Client: The target is a DUF4174 domain-containing protein from Telluribacter, possibly just one domain of it, and I have an 85-residue minibinder.

Target sequence: MWIALIMMVWAGQEAPSLQSRIERMIWKNRIVLVYAPEEESDLLRAQKDILTSQPAELTDRDIVVIECVKDRLSMKDQGYLIRQFQSKPEAFGVWLIGKDGDLKLQSEHPVSMDKLMGLIDSMPMRRAEMKRHN

Starting binder: DLLALFRELRRELAALYDEAEERYRRIEDAEESGTLSEEQVLAARRQLTRDFRAARSAVRSDPKYAAVFSNPEMRKLLARSEIFP

In silico complex, binder last:
């Protein structure tokens, strides 16, 4: 929930597109993108609970969580999700985007913290990060 | 042997990631110091991404590693490490 509110930084001005937000994060952050057709989606709630259960693990890996709900997205952003991530407008989706900007994981079901962290920890940039910090 | 080629490929790709991260850090430093504008920084990041993807593609298409990329178990290991999306 608190991570999903990063978008409110732009509230007094025209909000930047989802594409622009993601582009500015390449090489800086890993992204967990979460999509639901409705605010009251059980799958959305389940995924948010998982992600908020271990906030230090997200911070340690430079993870930004972006929450997308159909009714809160512009038509431009909905189109971007469909084209770029093959999002299904009426189905839940979660994606992991690496620091290189590439899609590393896609699921129509909530993904566990262990699976996310295990995948990230096997990546060369993450291994180098852990090596530098001991 | 196949495992030795896999380790060599993995090392070479890891070096590309290390180089990309160093270049990204220099771009960030230039932004912080005011040497580059916001638009110049974005353009530099895009160029970095293009150069990295080109270098990775050149390694992935090197005939030296063909046996590694044709092996399903090796591809699974590479995919888990950002080397194969």
């Amino acid at each position: 929930m608190w991570i999903a509110l990063i978008m409110m930084v732009w509230a007094g001005q025209e909000a930047p597109s989802l594409q622009s937000r993601i582009e500015r994060m390449i090489w800086k952050n890993r992204i967990v993108l979460v999509y639901a057709p409705e605010e009251e989606s059980d799958l959305l709630r389940a995924q948010k609970d998982i992600l908020t259960s271990q906030p230090a693990e997200l911070t340690d890996r430079d993870i930004v969580v972006i929450e997308c709900v159909k009714d809160r997205l512009s038509m431009k952003d909905q189109g971007y999700l469909i084209r770029q991530f093959q999002s299904k407008p009426e189905a839940f989706g979660v994606w992991l985007i690496g620091k290189d900007g590439d899609l590393k994981l896609q699921s129509e079901h909530p993904v566990s913290m262990d699976k996310l962290m295990g995948l990230i920890d096997s990546m060369p940039m993450r291994r180098a990060e852990m090596k530098r910090h001991n | 042997d196949l495992l030795a080629l896999f380790r060599e490929l993995r090392r070479e790709l890891a070096a590309l990631y290390d180089e990309a991260e160093e270049r990204y850090r220099r771009i960030e430093d230039a932004e912080e110091s005011g040497t580059l504008s916001e638009e110049q920084v974005l353009a530099a990041r895009r160029q970095l991404t293009r150069d990295f993807r080109a270098a990775r593609s050149a390694v992935r298409s090197d005939p030296k590693y063909a046996a590694v990329f044709s092996n399903p178990e090796m591809r699974k290991l590479l995919a888990r490490s950002e080397i194969f999306p």

What is the site like?

Consultant: It spans the target's exposed W27, flanked by E23, R24 and K28, an acidic loop carrying D100 and D102, and a stretch from S122 to R132. Binder helices 1 and 2 make most of the contacts. All structures here are generated by computer, and binding effects are predicted from those interfaces, not measured.

Client: Each step alters the template, meaning the best binder so far. What do the substitutions R23E, F52V and R80N do?

Consultant: Computed binding goes down. In helix 2, V52 still meets target W27 but no longer reaches D100. In helix 4, N80 lies against target L119 and hydrogen-bonds to S122, which R80 bonded through its backbone. Binder position 23 has no lasting contact either way. Binder R46 loses its salt bridge to target E23, but no single cause stands out.

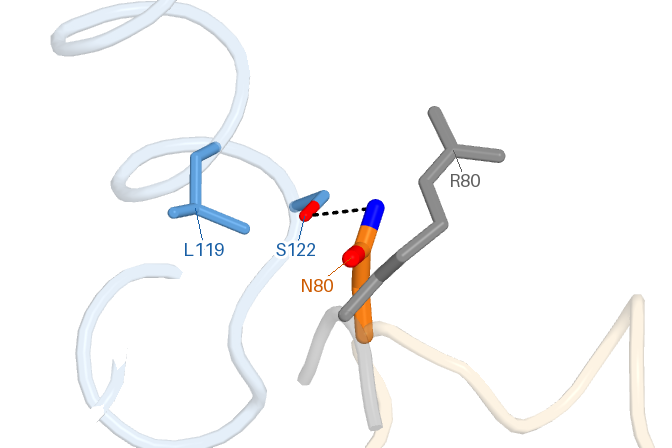
R80N beside target L119 and S122, with the old side chain gray, the new one orange and target residues blue. These views use one predicted model apiece and draw its polar contacts as dashes; the text counts only contacts that most of the models share.

Client: What about R45F, L48Y and F52G, all in helix 2?

Consultant: They are predicted to be severely damaging, and the binder finds no reliable placement. In the template, R45 hydrogen-bonds to the backbone of target R24, while L48 and F52 cradle target W27. Two new rings and a helix-weakening glycine may disrupt that cradle.

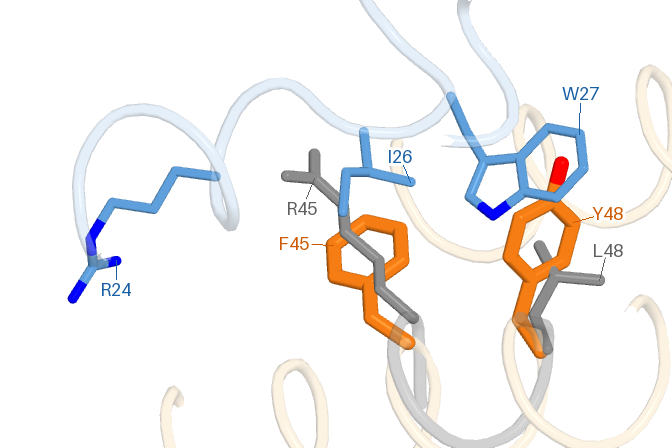
R45F and L48Y, laid onto the template's pose, with target R24, I26 and W27.

Client: And R10K, R56H and S81K?

Consultant: That is a much poorer predicted binder. R56 forms salt bridges with target D100 and D102; histidine, shorter and mostly neutral, makes neither, which plausibly contributes. K10 escapes the like charge of target R127, and K81 only grazes target S122, much as serine did.

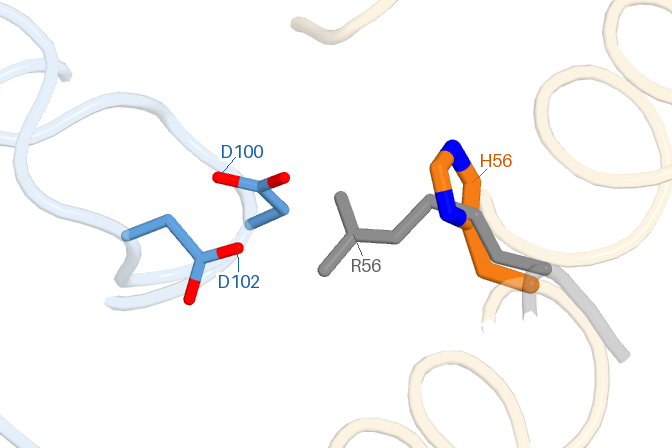
R56H with target D100 and D102.

Client: How do Y24N, R80Q and E82G fare?

Consultant: They outperform the starting design in silico and become the template. In helix 1, N24 gives up tyrosine's contact with target K28 but stays against W27 and hydrogen-bonds to its backbone. Q80 keeps the backbone bond to target S122. Loop residue G82 keeps its own to target K104 while shedding a negative charge near D100. The new bond and reduced repulsion may both help.

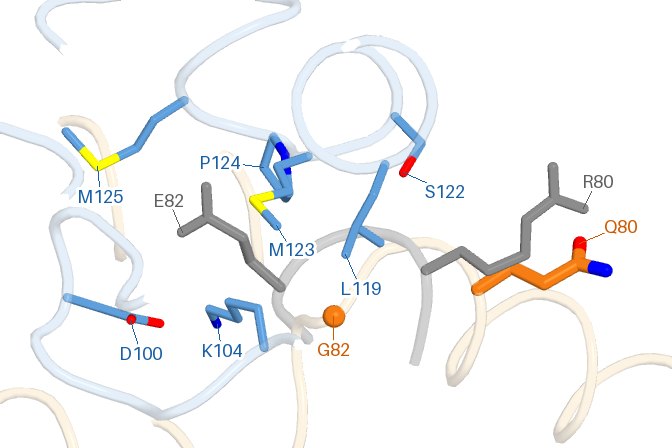
E82G and R80Q with target D100, K104, L119 and S122 to M125.

Client: What happens with E38K, R45M and R56Y?

Consultant: Computed binding falls sharply. Reversing the charge at 38 removes a salt bridge to target R24, M45 loses the bond to that residue's backbone, and Y56 abandons target D100 and D102. Polar links probably suffer at both ends of the helix 2 contact.

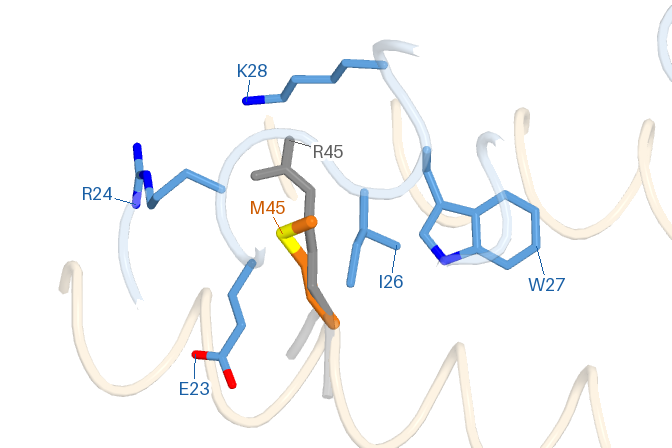
R45M with target E23, R24, I26, W27 and K28.

Client: What of L42F, F52V and I83L?

Consultant: The combination is predicted to be advantageous, so it is now the template. Each position keeps its target partners: F42 rests against E23 and R24, V52 against W27, and L83 against P124. The broad phenylalanine ring may cover those long side chains better. Binder D18 also gains a salt bridge to target K131, though E38 and R46 lose theirs. F52V appeared in the first step too, so it cannot decide the outcome alone.

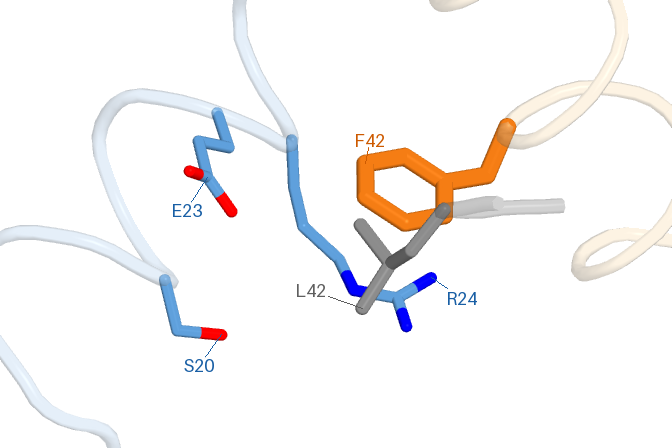
L42F with target S20, E23 and R24.

Client: Next, D29A, S61A and F69H?

Consultant: This variant underperforms in silico. None of these positions holds a steady target contact before or after, so direct interactions offer no explanation. Binder Q80 loses its bond to target S122, perhaps indirectly.

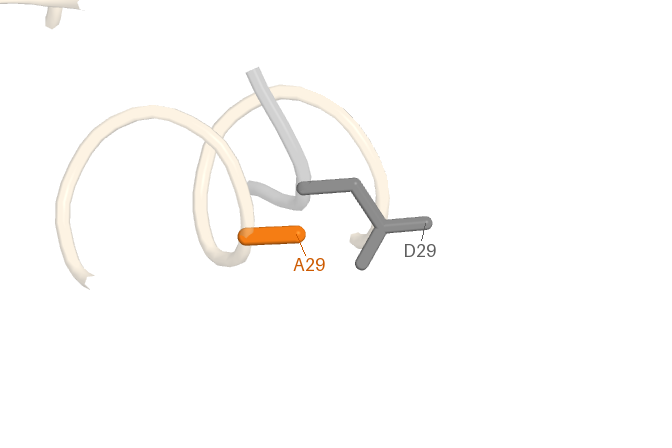
D29A, with no target residue near enough to draw.

Client: How about R53P, R56Q and G82I?

Consultant: Predicted binding drops steeply. The two arginines held the target's acidic loop, R53 through D102 and the G101 backbone, R56 through D100 and D102. None of the replacements, including I82, engages the target, and proline may distort helix 2. The binder shifts, and its Y17 loses target D100 and M125.

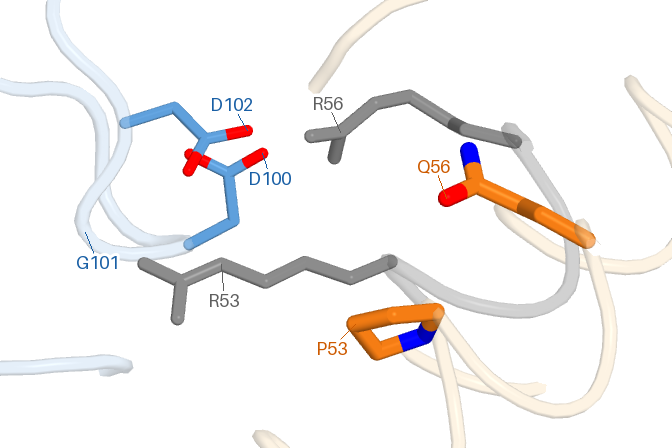
R53P and R56Q with target D100, G101 and D102.

Client: And F42Q, S81A and G82E?

Consultant: They are predicted to be heavily damaging. Q42 only brushes target E23 and R24, and A81 loosens from target S122. E82 does touch target K104, L119 and M123 more than glycine did, but that evidently fails to compensate. Binder R53 also loses its bond to target G101.

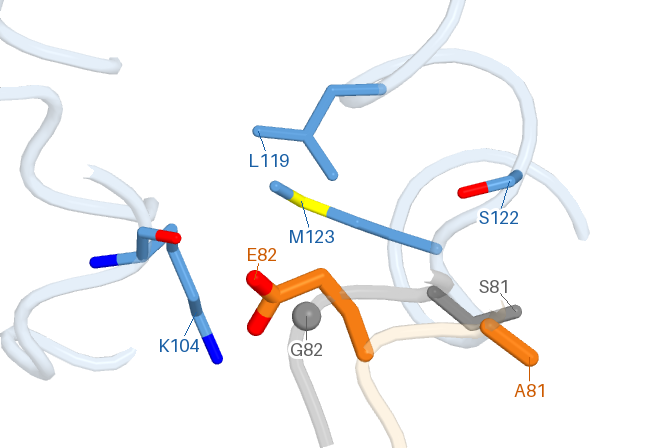
G82E and S81A with target K104, L119, S122 and M123.

Client: What do E22A, E39Q and L48F give?

Consultant: A poorer predicted binder. Neutral Q39 loses the salt bridge to target R24, and position 22 stays out of contact. F48 still meets target W27, but binder A20 no longer does, hinting that the larger ring crowds this spot.

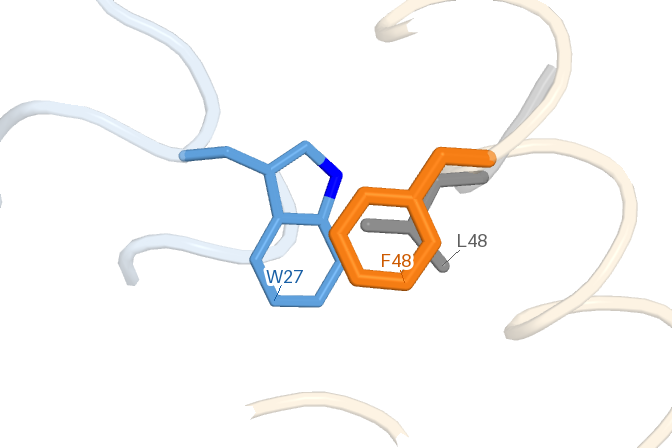
L48F with target W27.

Client: What about E21G, N24E and P85I?

Consultant: Computed binding goes far down. G21 gives up glutamate's contacts with target M125, A128, E129 and R132. E24 remains against target W27 without the backbone hydrogen bond, and I85 loses proline's faint touch on target L103 and K104.

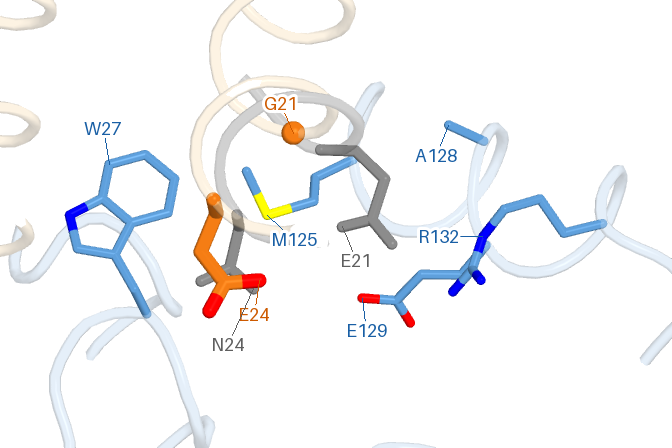
E21G and N24E with target W27, M125, A128, E129 and R132.

Client: And L13I, E21G and N24V?

Consultant: These are predicted to be tolerated, about level with the template, which stays. G21 again loses most contact and V24 lacks the bond to target W27, so neither loss alone explains the previous step. Valine may suit the tryptophan better than a charged glutamate, and I13 may compensate by settling against target P124.

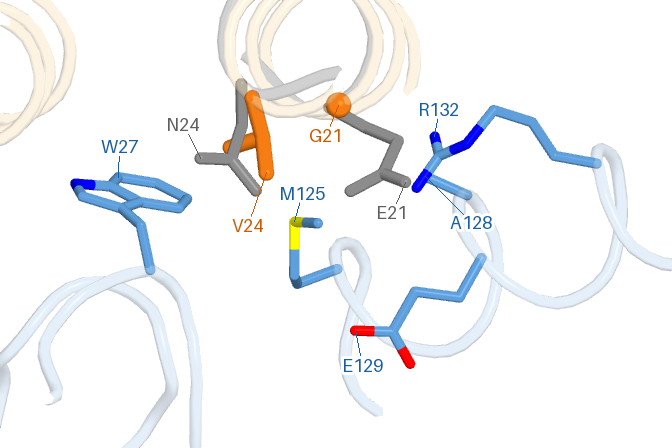
E21G and N24V with target W27, M125, A128, E129 and R132.

Client: How do L13E, E28D and A79E fare?

Consultant: They underperform in silico. E13 and E79 skim target P124 and L119 as their predecessors did, while D28 loses a marginal touch on target W27. Charges beside nonpolar residues may be unwelcome, but these contacts explain little.

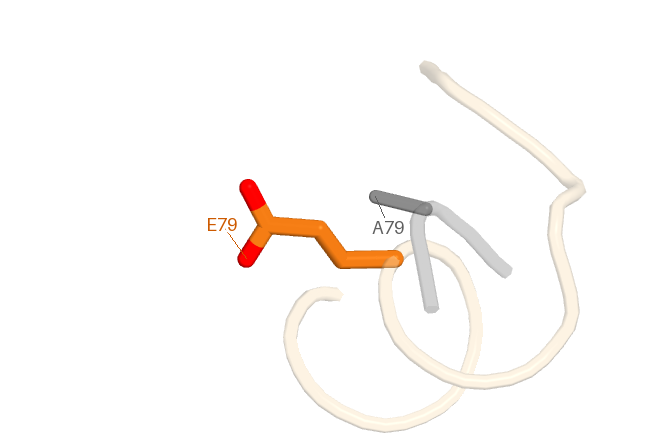
A79E, with no target residue close enough to show.

Client: What happens with E21W, F42W and A79I?

Consultant: The result is a far poorer predicted binder. W21 reaches target K99 but leaves A128, W42 keeps target R24 but leaves E23, and I79 has no steady partner. Binder R53 and Q80 lose their bonds to target G101 and S122, so the added bulk may unsettle the fit.

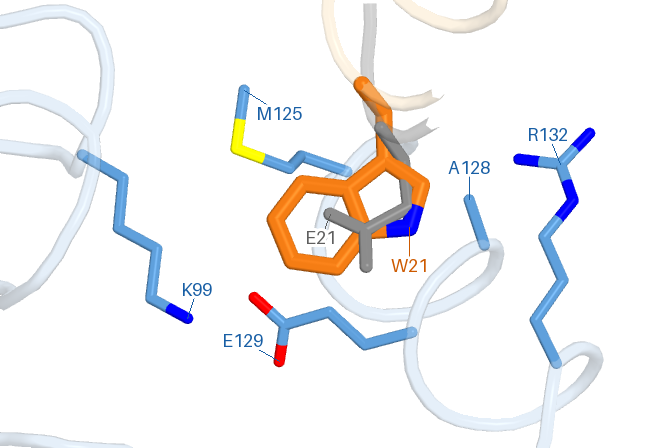
E21W with target K99, M125, A128, E129 and R132.

Client: And Y17W, E21K and Q80M?

Consultant: Computed binding drops a long way. In helix 1, Y17 hydrogen-bonds to target D100 and lies against P124 and M125. Tryptophan touches target W27 and D100 instead, losing that bond and both nonpolar partners, a likely cost. K21 retains only target M125, while M80 preserves the backbone bond to target S122.

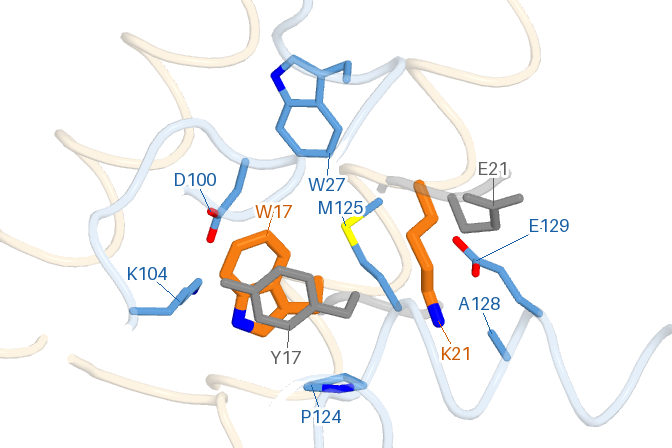
Y17W and E21K with target W27, D100, K104, P124, M125, A128 and E129.

Client: What of E39Y, R45I and G82Q?

Consultant: They are predicted to be damaging. Y39 forfeits the salt bridge to target R24, and I45 no longer lies along target W27 and K28. Q82 adds hydrogen bonds to target S122 and the L119 backbone, but binder Y17 loses D100, and the gains apparently fall short.

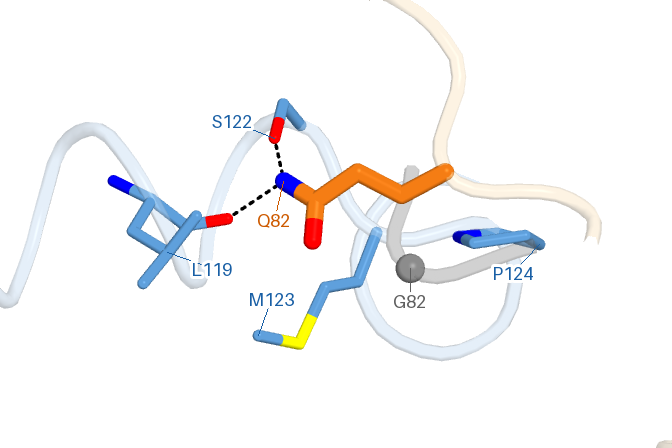
G82Q with target L119, S122, M123 and P124, the old binder laid onto the new pose.

Client: How about Y17E, E28Q and F42Y?

Consultant: That variant badly underperforms in silico. E17 keeps target P124 but loses M125 and puts a negative charge beside D100, probably turning a hydrogen bond into repulsion. Y42 adds a bond to target E23 without rescuing the design, and Q28 makes no steady contact.

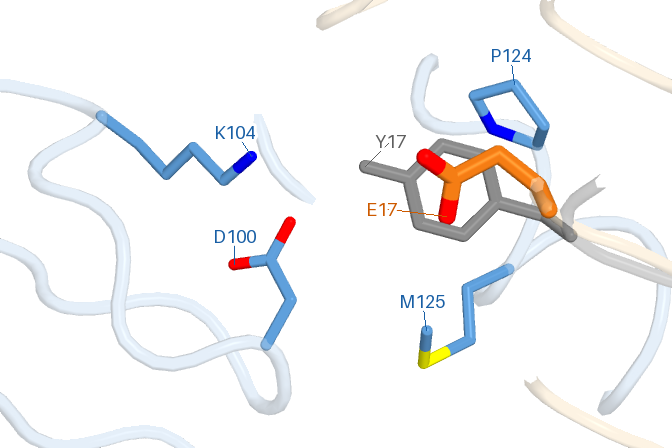
Y17E with target D100, K104, P124 and M125.

Client: And E22D, N24L and R56Y?

Consultant: Computed binding goes down. Y56 again loses the salt bridges to target D100 and D102. L24 touches target W27 without the backbone bond, and D22 remains out of contact. Since valine was tolerated at 24, the missing arginine is the likelier cause.

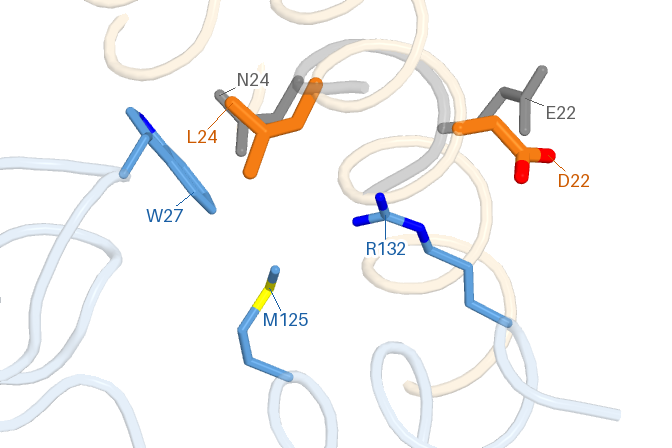
N24L and E22D with target W27, M125 and R132.

Client: Which design comes out best overall?

Consultant: The template from step six, a better predicted binder than the start, with a confidently modelled interface. It carries Y24N, L42F, F52V, R80Q, E82G and I83L.

Final binder: DLLALFRELRRELAALYDEAEERNRRIEDAEESGTLSEEQVFAARRQLTRDVRAARSAVRSDPKYAAVFSNPEMRKLLAQSGLFP

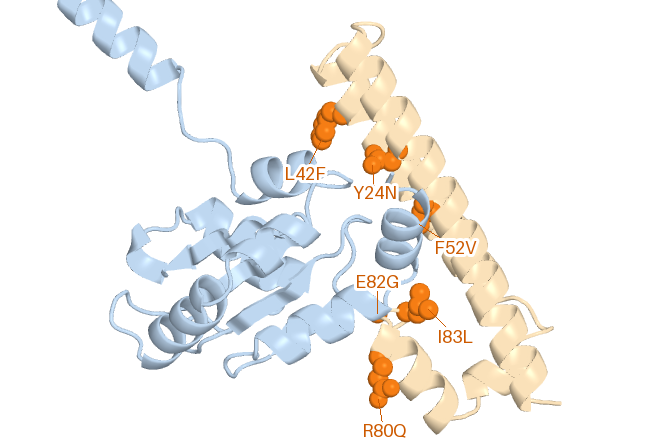
The final complex, with the target pale blue, the binder pale orange and side chains that differ from the start as orange spheres.

Client: So what does this target want from a binder?

Consultant: Substitutions came in groups, so individual roles are inferred. At the target's acidic loop, the predictions favor arginines at binder positions 53 and 56, and tyrosine at 17 to bond with D100 while covering P124 and M125. Every variant replacing one of these fares worse.

Around target W27, they favor the modest nonpolar side chains A20, L48 and V52, a hydrogen bond from T49, the long R45, and a compact neutral residue at 24, either asparagine or possibly valine. Beside target E23 and R24, they favor binder F42 and the acidic E39. Near target S122 to P124, they favor Q80's backbone bond, S81, L83 and glycine at 82. Binder E21 touches several target residues yet seems dispensable in some settings.

The predictions argue against an acid at 17, larger rings at 42 or 48, side chains at 82, and proline or glycine in the contact face of helix 2. Extra contacts do not reliably raise computed binding, especially when the hold on the target's acidic loop weakens.